Mutating an antibody Fv against a bacterial carrier domain

The target is a bacterial carrier domain-containing protein, or possibly one domain of it. The site comprises the start of its chain and nearby helical surfaces, which mix acidic, polar and hydrophobic side chains.

Target sequence: MYLEIQETLKQFISEELLNTRDTIDGDDNLLIDGMVDSIGMLRLVAFIEESYNLKVPYEDLTIENFGTVTVIADYLQRRQVSKN

Starting Fv: VH: QVQLQQSDAELVKPGASVKISCKASGYTFTFPFIHWVKQKPEQGLEWIGYITLENGDTKYNEKFKGKATLTADKSSSTAYMQLNSLTSEDSAVYFCKMERGGYWGQGTTLTVSS VL: DIVMTQSQKFMSTSLGNRVSVTCKASQNVRIAVAWFQQKPGQSPKTLIYSASNRYSGVPDRFTGSGSGTDFTLTINNVQSEDLAEYFCQQDYKYPLTFGGGTKLEIK

Here is the predicted structure of the unmutated complex.
Amino acid sequence: MYLEIQETLKQFISEELLNTRDTIDGDDNLLIDGMVDSIGMLRLVAFIEESYNLKVPYEDLTIENFGTVTVIADYLQRRQVSKN
Amino acid sequence: QVQLQQSDAELVKPGASVKISCKASGYTFTFPFIHWVKQKPEQGLEWIGYITLENGDTKYNEKFKGKATLTADKSSSTAYMQLNSLTSEDSAVYFCKMERGGYWGQGTTLTVSS
Amino acid sequence: DIVMTQSQKFMSTSLGNRVSVTCKASQNVRIAVAWFQQKPGQSPKTLIYSASNRYSGVPDRFTGSGSGTDFTLTINNVQSEDLAEYFCQQDYKYPLTFGGGTKLEIK
Repeated sequence: MYLEIQETLKQFISEELLNTRDTIDGDDNLLIDGMVDSIGMLRLVAFIEESYNLKVPYEDLTIENFGTVTVIADYLQRRQVSKN
Repeated sequence: QVQLQQSDAELVKPGASVKISCKASGYTFTFPFIHWVKQKPEQGLEWIGYITLENGDTKYNEKFKGKATLTADKSSSTAYMQLNSLTSEDSAVYFCKMERGGYWGQGTTLTVSS
Repeated sequence: DIVMTQSQKFMSTSLGNRVSVTCKASQNVRIAVAWFQQKPGQSPKTLIYSASNRYSGVPDRFTGSGSGTDFTLTINNVQSEDLAEYFCQQDYKYPLTFGGGTKLEIK
């Protein structure tokens, strides 16, 4: 499930946000390097909320939680324990 | 209720090929990954790879490239694993599984015997 | 490949006791660890995902803990139906790898 979340996110980021067939790495920096801008991040959050049926509070939109695909997957794993 | 129904046990000769099926039903999520796992007595579990039912994307354990070929039929929600050039080392129970929800098929026993 | 080591091949306990099955990863896998139960002659059943989360229908006497490299499945108030082999698995990096298993015997 952890790797499946990453594969799903990588595909969305590459194809929908970056318009490329090239694979990104799970540790590629999404925010600091400007790979994903603020509009792209909002689209990514909407995709996550629909795909995993959860709400992401705006206070969770931090570099610690969303800076890479790897940390997003970690965040989503923790949210399955805390969601209700 | 999610169910993974696998095809029946197979008894085959060395050098042959076999195709094992895994029919998924009852899932509601949009990105079902079907993983394949090999279990030999006393040797534990080995991950073979996955296929996505939505678009047929695959990932293989390098150890099984050339041995296993994963395909899917989206309309029937069925994943397939073909095993080629069978030897006695391929005798095992093969499981399909869906990581999301933690579901396992019932297993398919493959016996390769001369 | 990430090696998952279950140092105890066999464990023996009595009904009502608490038992802990351990698993060590050869490198940091964060919380990307699952635990499976396999009863004799049956398919595996997933108990725990993400180190500590129980799947629906798993009794709360099963608890998972740990992060990084050291992981534990704890069975409180062991029941006769807990006679099984228990496996850990990492899904942090490909290929997915399993521990060698721990067989729990109940006296």

Binder residues carry H: for the heavy chain or L: for the light chain, and target residues have no prefix. Numbering runs sequentially along each chain. Every structure and binding verdict here is computed from a model, not measured.

At the outset, the light chain gathers around Met1, Tyr2 and Leu3 and reaches Asp74, Gln77 and Gln80. The heavy chain also meets Met1, along with Glu4, Glu7, Thr8, Phe47 and Tyr52. Each mutant is compared with the incumbent, the best design so far, and its mutations carry forward only if it becomes the new incumbent.

We begin with H:Asp57→Met in CDR-H2, where the aspartate grazes Gln11. This mutant is predicted to preserve affinity. Methionine also only grazes Gln11, so the hydrophobic side chain apparently finds little to bury against.

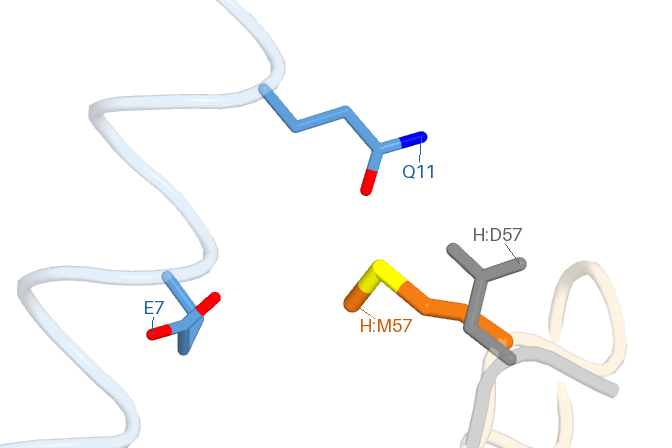
H:Asp57→Met near Glu7 and Gln11, with the old side chain in gray, the new one in orange and target residues in blue. In every panel, a dashed line is a polar contact in that particular model; the discussion ignores those that don't recur across predictions.

L:Ala32→Met enlarges a CDR-L1 residue that rests against Tyr2. The mutant is modelled as a far weaker binder than the incumbent. No reliable bound arrangement emerges, so its contacts cannot be read. The space beside the Tyr2 ring probably fits a methyl group but not a long side chain.

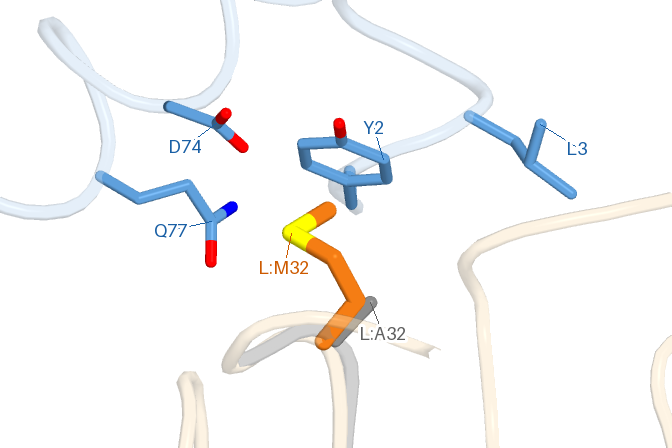
L:Ala32→Met overlaid on the incumbent's pose, with Tyr2, Leu3, Asp74 and Gln77.

In CDR-L2, L:Asn53→Leu replaces a residue in marginal contact with Gln77. Given this mutation, the Fv is expected to bind much as before. Leucine settles against Val81, a sensible hydrophobic pairing, but perhaps too peripheral to matter.

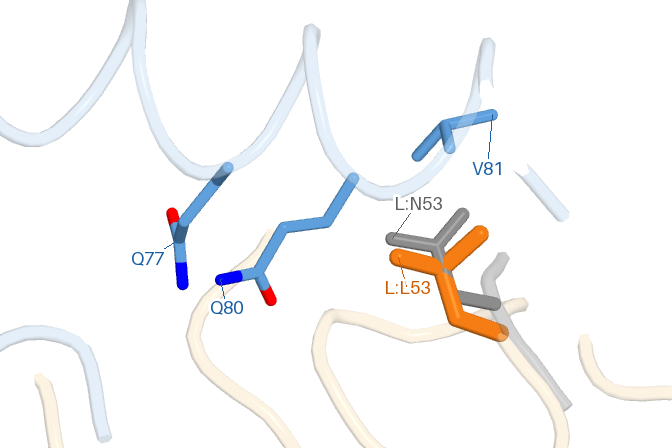
L:Asn53→Leu beside Gln77, Gln80 and Val81.

L:Asp91→Arg and L:Leu96→Ile come together in CDR-L3. The aspartate hydrogen-bonds to the backbone of Met1 and Tyr2 and lies against Tyr2, while the leucine brushes Leu3. The pair is predicted to lower affinity sharply, and the complex cannot be placed with confidence. Putting a bulky cation in place of a hydrogen-bond acceptor is the likelier cause, although this mutant cannot separate the two changes.

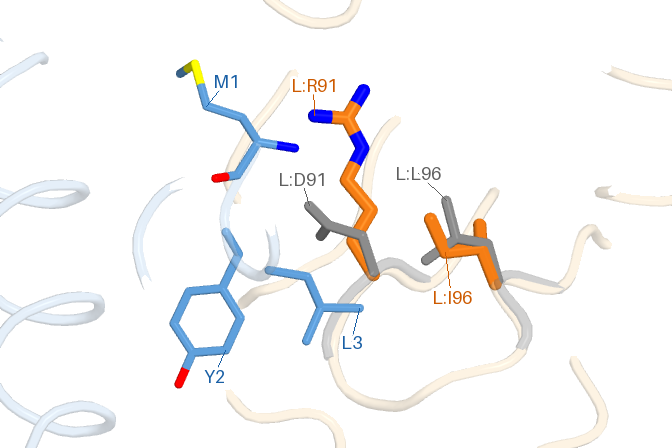
L:Asp91→Arg and L:Leu96→Ile overlaid on the incumbent's pose, with Met1, Tyr2 and Leu3.

H:Phe31→Tyr adds a hydroxyl to a CDR-H1 ring that sits on Thr8 and Phe47. The mutant is computed to be a stronger binder and becomes the incumbent. Tyrosine keeps those partners and adds Gln11 and Phe12, plausibly because a ring with a polar tip suits this mixed aromatic and polar patch. Elsewhere, H:Asn55 gains a hydrogen bond to Glu15 and H:Glu99 closes against Met1. In exchange, L:Tyr49 leaves Gln80, and H:Asp57 now lies near the like charge of Glu15.

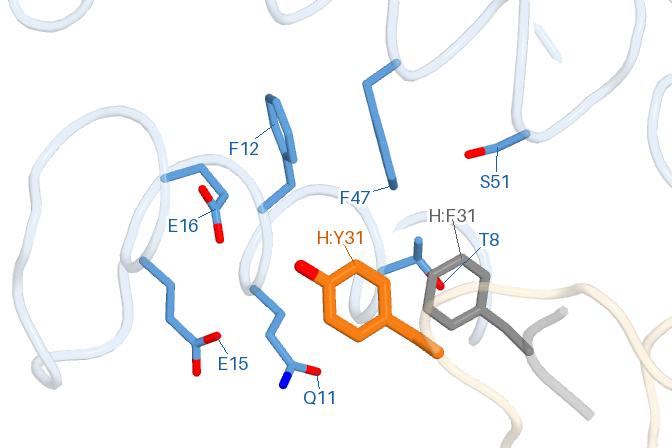
H:Phe31→Tyr among target residues including Thr8, Gln11, Phe12 and Phe47.

H:Asp57→Met returns on this new background, where the aspartate neighbors Glu15. With it, the Fv is expected to bind about as well as the incumbent. Methionine removes the like-charge pairing and leans on Gln11. The repulsion may have been mild, as it often is where water can screen charges.

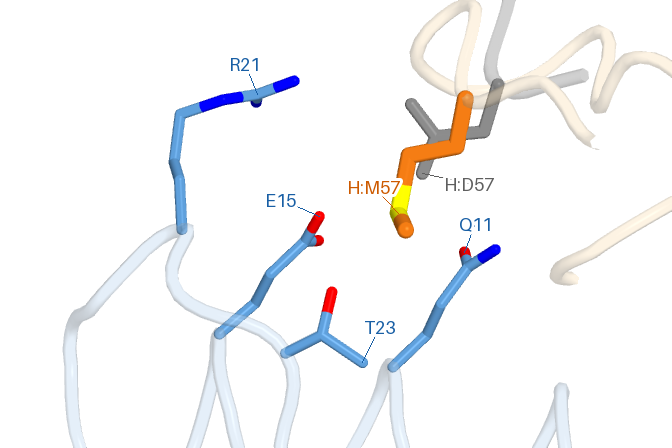
H:Asp57→Met with Gln11, Glu15, Arg21 and Thr23.

L:Tyr92→Asn removes a CDR-L3 ring that lies against Tyr2. The mutation is predicted to be affinity-preserving. Asparagine only skims Tyr2 and Leu3, H:Arg100 leaves Met1, and L:Ser50 loses its hydrogen bond to Gln77, while H:Asp57 is no longer close to Glu15. Either these changes offset one another or the lost contacts contribute little.

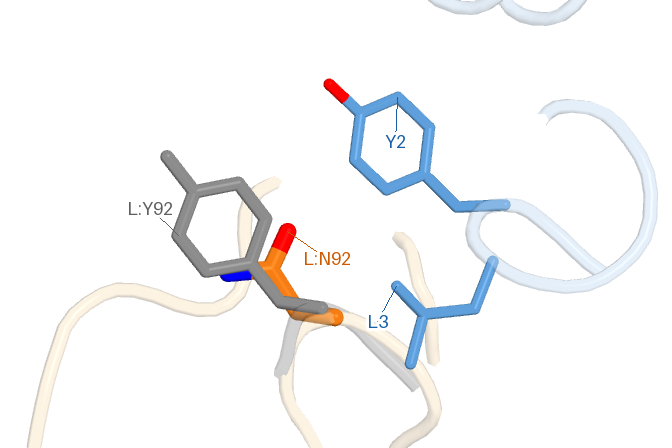
L:Tyr92→Asn beside Tyr2 and Leu3.

L:Asp91→Gln is made alone. In the incumbent, this aspartate nestles against Met1 and Tyr2, hydrogen-bonds to their backbone, and shares a main-chain hydrogen bond with Leu3. The mutant is modelled as a much weaker binder, with no dependable pose. Glutamine can still accept hydrogen bonds, so the position seems to need aspartate's charge, its short reach, or both. A carboxylate is well suited to the exposed backbone NH groups at the start of a helix.

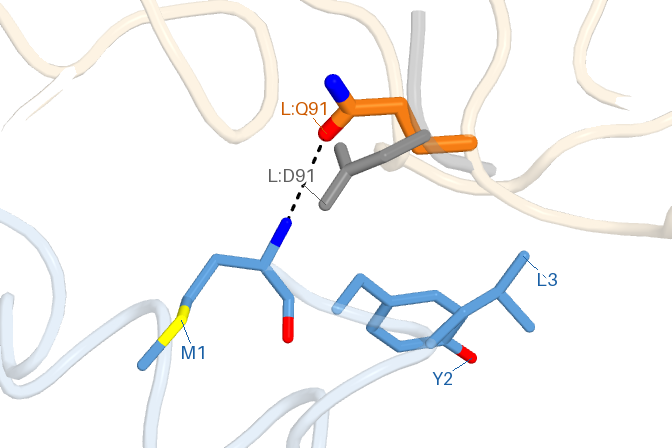
L:Asp91→Gln with Met1, Tyr2 and Leu3.

The next mutant combines H:His35→Lys in CDR-H1 with L:Asn53→Gly. The histidine hydrogen-bonds to Glu4, and the asparagine now touches and hydrogen-bonds to Gln80. Given both mutations, the Fv is expected to bind better, and both carry forward. Lysine forms a salt bridge with Glu4, while glycine gives up Gln80 and just reaches Val81. H:Glu99 also comes against Glu4, and H:Arg100 leaves Met1. The salt bridge is an appealing explanation, but neither mutation is tested alone.

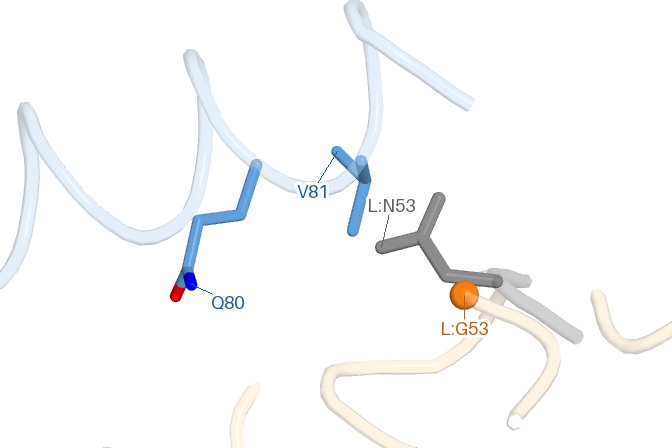
L:Asn53→Gly near Gln80 and Val81.

L:Asp91→Met and L:Lys93→Met change the residue holding the backbone of Met1 and Tyr2 and a nearby one that brushes Leu3. This mutant is predicted to lower affinity greatly and yields no trustworthy complex. Methionine cannot reproduce the carboxylate's hydrogen bonds, which would fit the earlier results at L:91. The effect of the L:93 change is unknown.

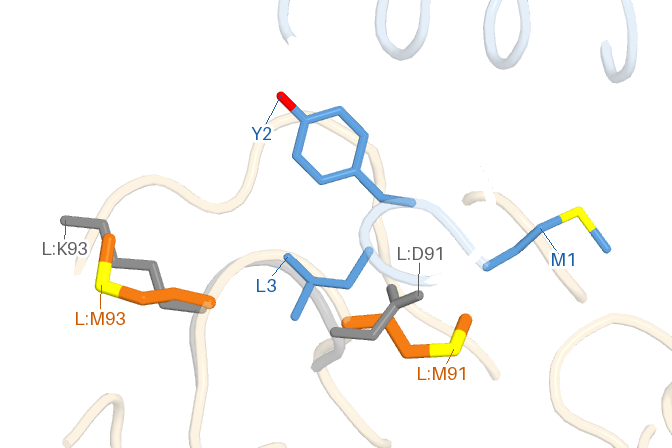
L:Asp91→Met and L:Lys93→Met overlaid on the incumbent's pose, with Met1, Tyr2 and Leu3.

L:Gly53→Gln and L:Tyr92→Leu replace the glycine at the edge of Val81 and the ring against Tyr2. The result is a weaker predicted binder than the incumbent. Glutamine meets Gln80 and leucine still meets Tyr2, but L:Ala32 loses its packing with Tyr2, as does L:Ser50 with Gln77. The cost may lie in these disturbed neighbors, and it cannot be assigned to either mutation.

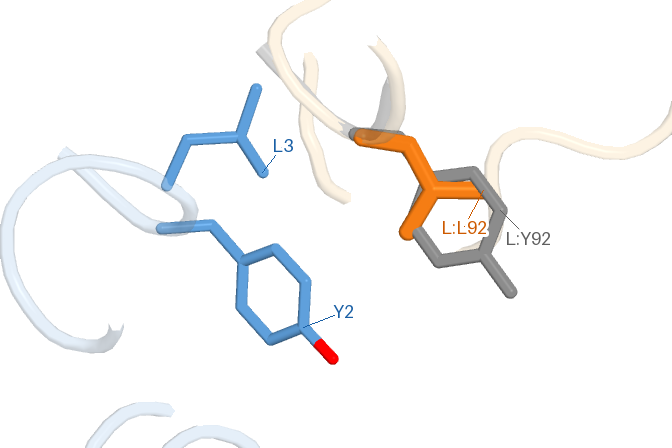
L:Tyr92→Leu beside Tyr2 and Leu3.

L:Asp91→Lys reverses the charge facing the backbone of Met1 and Tyr2. With this single mutation, the Fv is expected to bind far worse, and its placement on the target is uncertain. Lysine donates hydrogen bonds where acceptors appear to be needed, and the target's free amino terminus may also repel it.

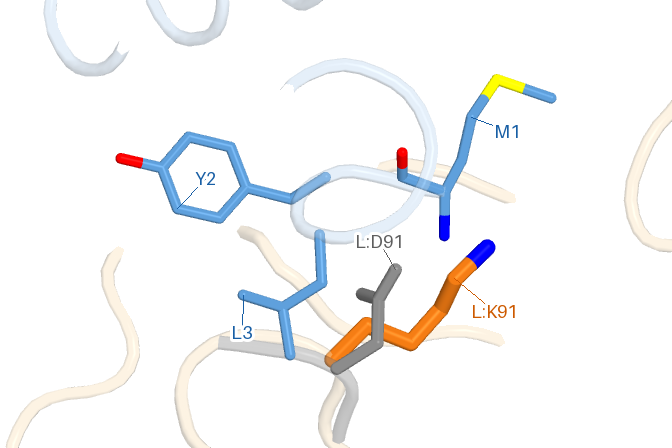
L:Asp91→Lys overlaid on the incumbent's pose, with Met1, Tyr2 and Leu3.

H:Gly101→Asn alters a CDR-H3 position with no consistent target contact. The mutant is computed to leave affinity about unchanged. Asparagine finds no lasting partner either. Elsewhere, H:Arg100 gains a salt bridge with Glu4, the charge of H:Glu99 is no longer near Glu4, and L:Tyr49 meets Gln80 and hydrogen-bonds to its backbone. These shifts look favorable, so the contacts do not explain the flat result.

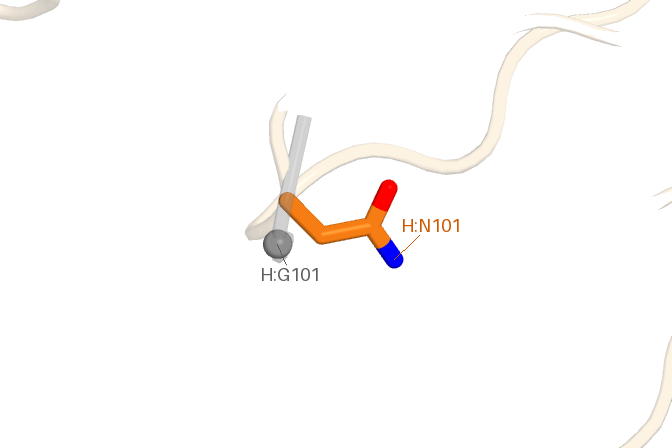
H:Gly101→Asn, with no target residue near enough to be drawn.

L:Tyr92→Ala trims the side chain against Tyr2 to a methyl group. In predicted binding, the mutant is about level with the incumbent. Alanine makes only glancing contact with Tyr2 and Leu3. Together with the asparagine mutant, this suggests that the ring is dispensable despite its place in the interface.

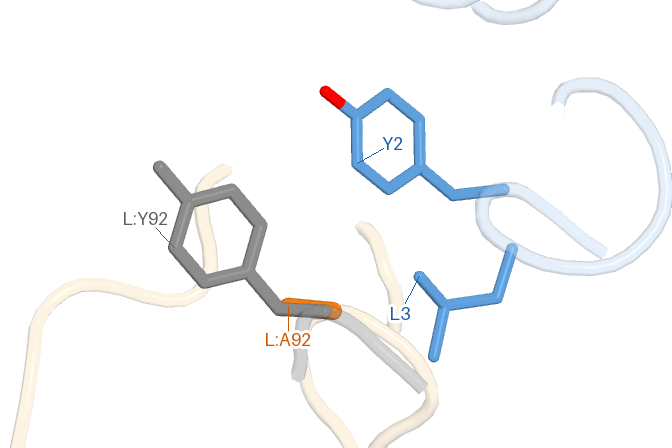
L:Tyr92→Ala beside Tyr2 and Leu3.

H:Arg100→His changes a CDR-H3 residue that lies along Glu4 and hydrogen-bonds to the Ser51 backbone. Given histidine, the Fv is expected to bind much the same. The new ring rests on Tyr52, H:Phe29 picks up Thr8 and Ser51, and the like-charge approach of H:Glu99 to Glu4 disappears. One set of contacts seems to substitute for another.

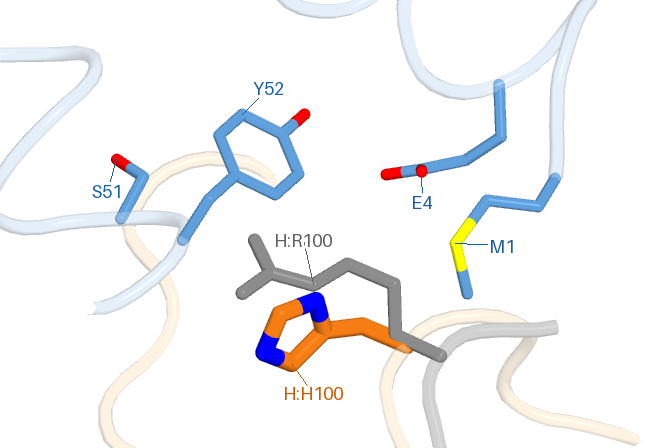
H:Arg100→His with Met1, Glu4, Ser51 and Tyr52.

L:Ser52→Ala removes a hydroxyl from a CDR-L2 residue that hardly reaches Val81. The mutation is predicted to preserve affinity. Alanine keeps the same faint contact, suggesting that the hydroxyl does little for binding.

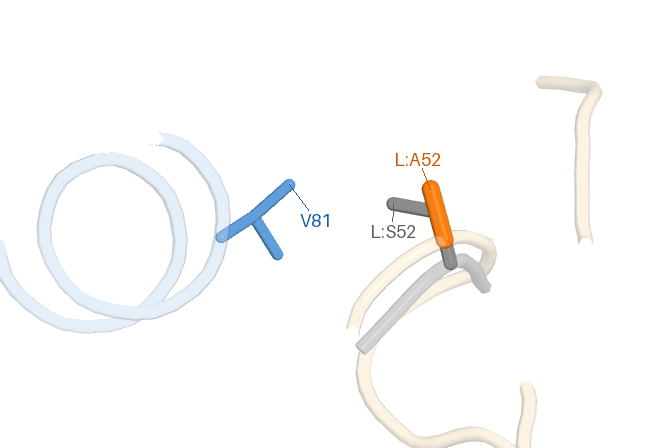
L:Ser52→Ala near Val81.

H:Tyr50→Ala in CDR-H2 is paired with L:Ile31→Arg in CDR-L1. The tyrosine hydrogen-bonds to Glu7, and the isoleucine sits against Gln77. This mutant is modelled as a weaker binder than the incumbent. Alanine makes no stable contact, arginine only grazes Gln77, and L:Tyr55 loses Met1. Relief of the like-charge pairing between H:Glu99 and Glu4 apparently does not compensate. Either mutation, or both, could be responsible.

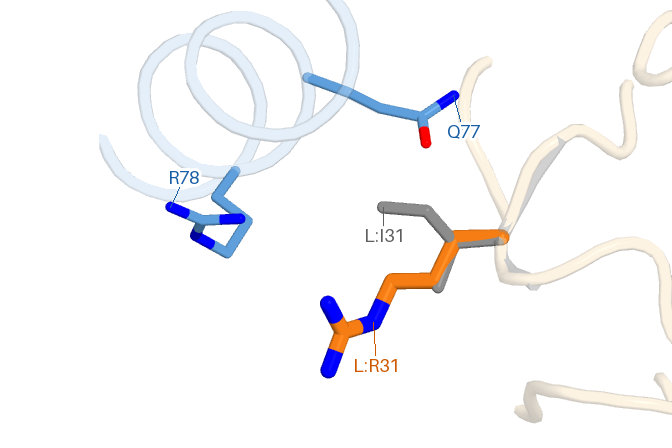
L:Ile31→Arg beside Gln77 and Arg78.

H:Thr52→Met lengthens a CDR-H2 residue in slight contact with Gln11. With this mutation, the Fv is expected to bind better, and the mutant becomes the incumbent. Methionine itself still only brushes Gln11, so its own contacts do not explain the gain. However, H:Asn55 and H:Asp57 now hydrogen-bond to Gln11, and H:Thr30 meets Phe47. The methionine may act indirectly, by adjusting how these loops sit.

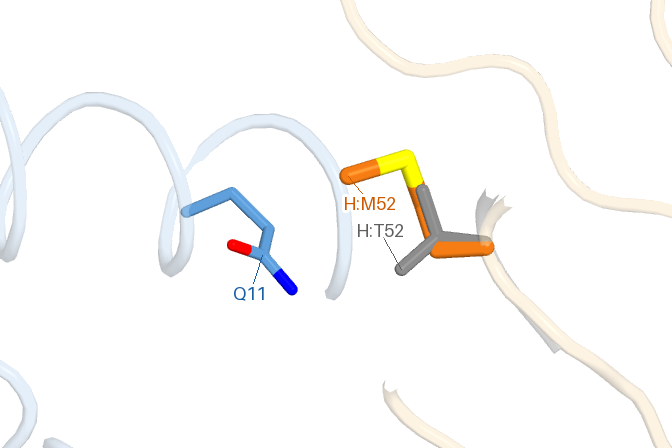
H:Thr52→Met near Gln11.

This incumbent is the best design overall. It carries H:Phe31→Tyr, H:His35→Lys, H:Thr52→Met and L:Asn53→Gly, and is predicted to bind far better than the starting Fv.

Final Fv: VH: QVQLQQSDAELVKPGASVKISCKASGYTFTYPFIKWVKQKPEQGLEWIGYIMLENGDTKYNEKFKGKATLTADKSSSTAYMQLNSLTSEDSAVYFCKMERGGYWGQGTTLTVSS VL: DIVMTQSQKFMSTSLGNRVSVTCKASQNVRIAVAWFQQKPGQSPKTLIYSASGRYSGVPDRFTGSGSGTDFTLTINNVQSEDLAEYFCQQDYKYPLTFGGGTKLEIK

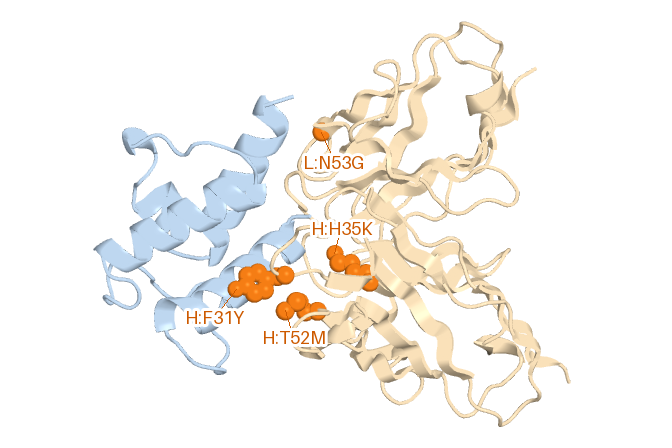
The final complex, with the target in pale blue, the binder in pale orange and side chains that differ from the start as orange spheres.

Against this target, the predictions favor a close fit around the start of the chain, with a short, acidic aspartate at L:91 for the backbone of Met1 and Tyr2 and a small alanine at L:32 beside Tyr2. On the heavy chain they favor tyrosine at H:31 against Gln11, Phe12 and Phe47, and methionine at H:52, with polar neighbors that hydrogen-bond to Gln11. They also lean toward lysine at H:35 for Glu4, tyrosine at H:50 for Glu7 and isoleucine at L:31 for Gln77, although that evidence, like that for glycine at L:53, comes only from paired mutations.

The single substitutions tried at H:57, H:100, H:101, L:52, L:53 and L:92 make little predicted difference, even when they add contacts. What the predictions most clearly disfavor is bulk at L:32 and a longer neutral or positive side chain at L:91.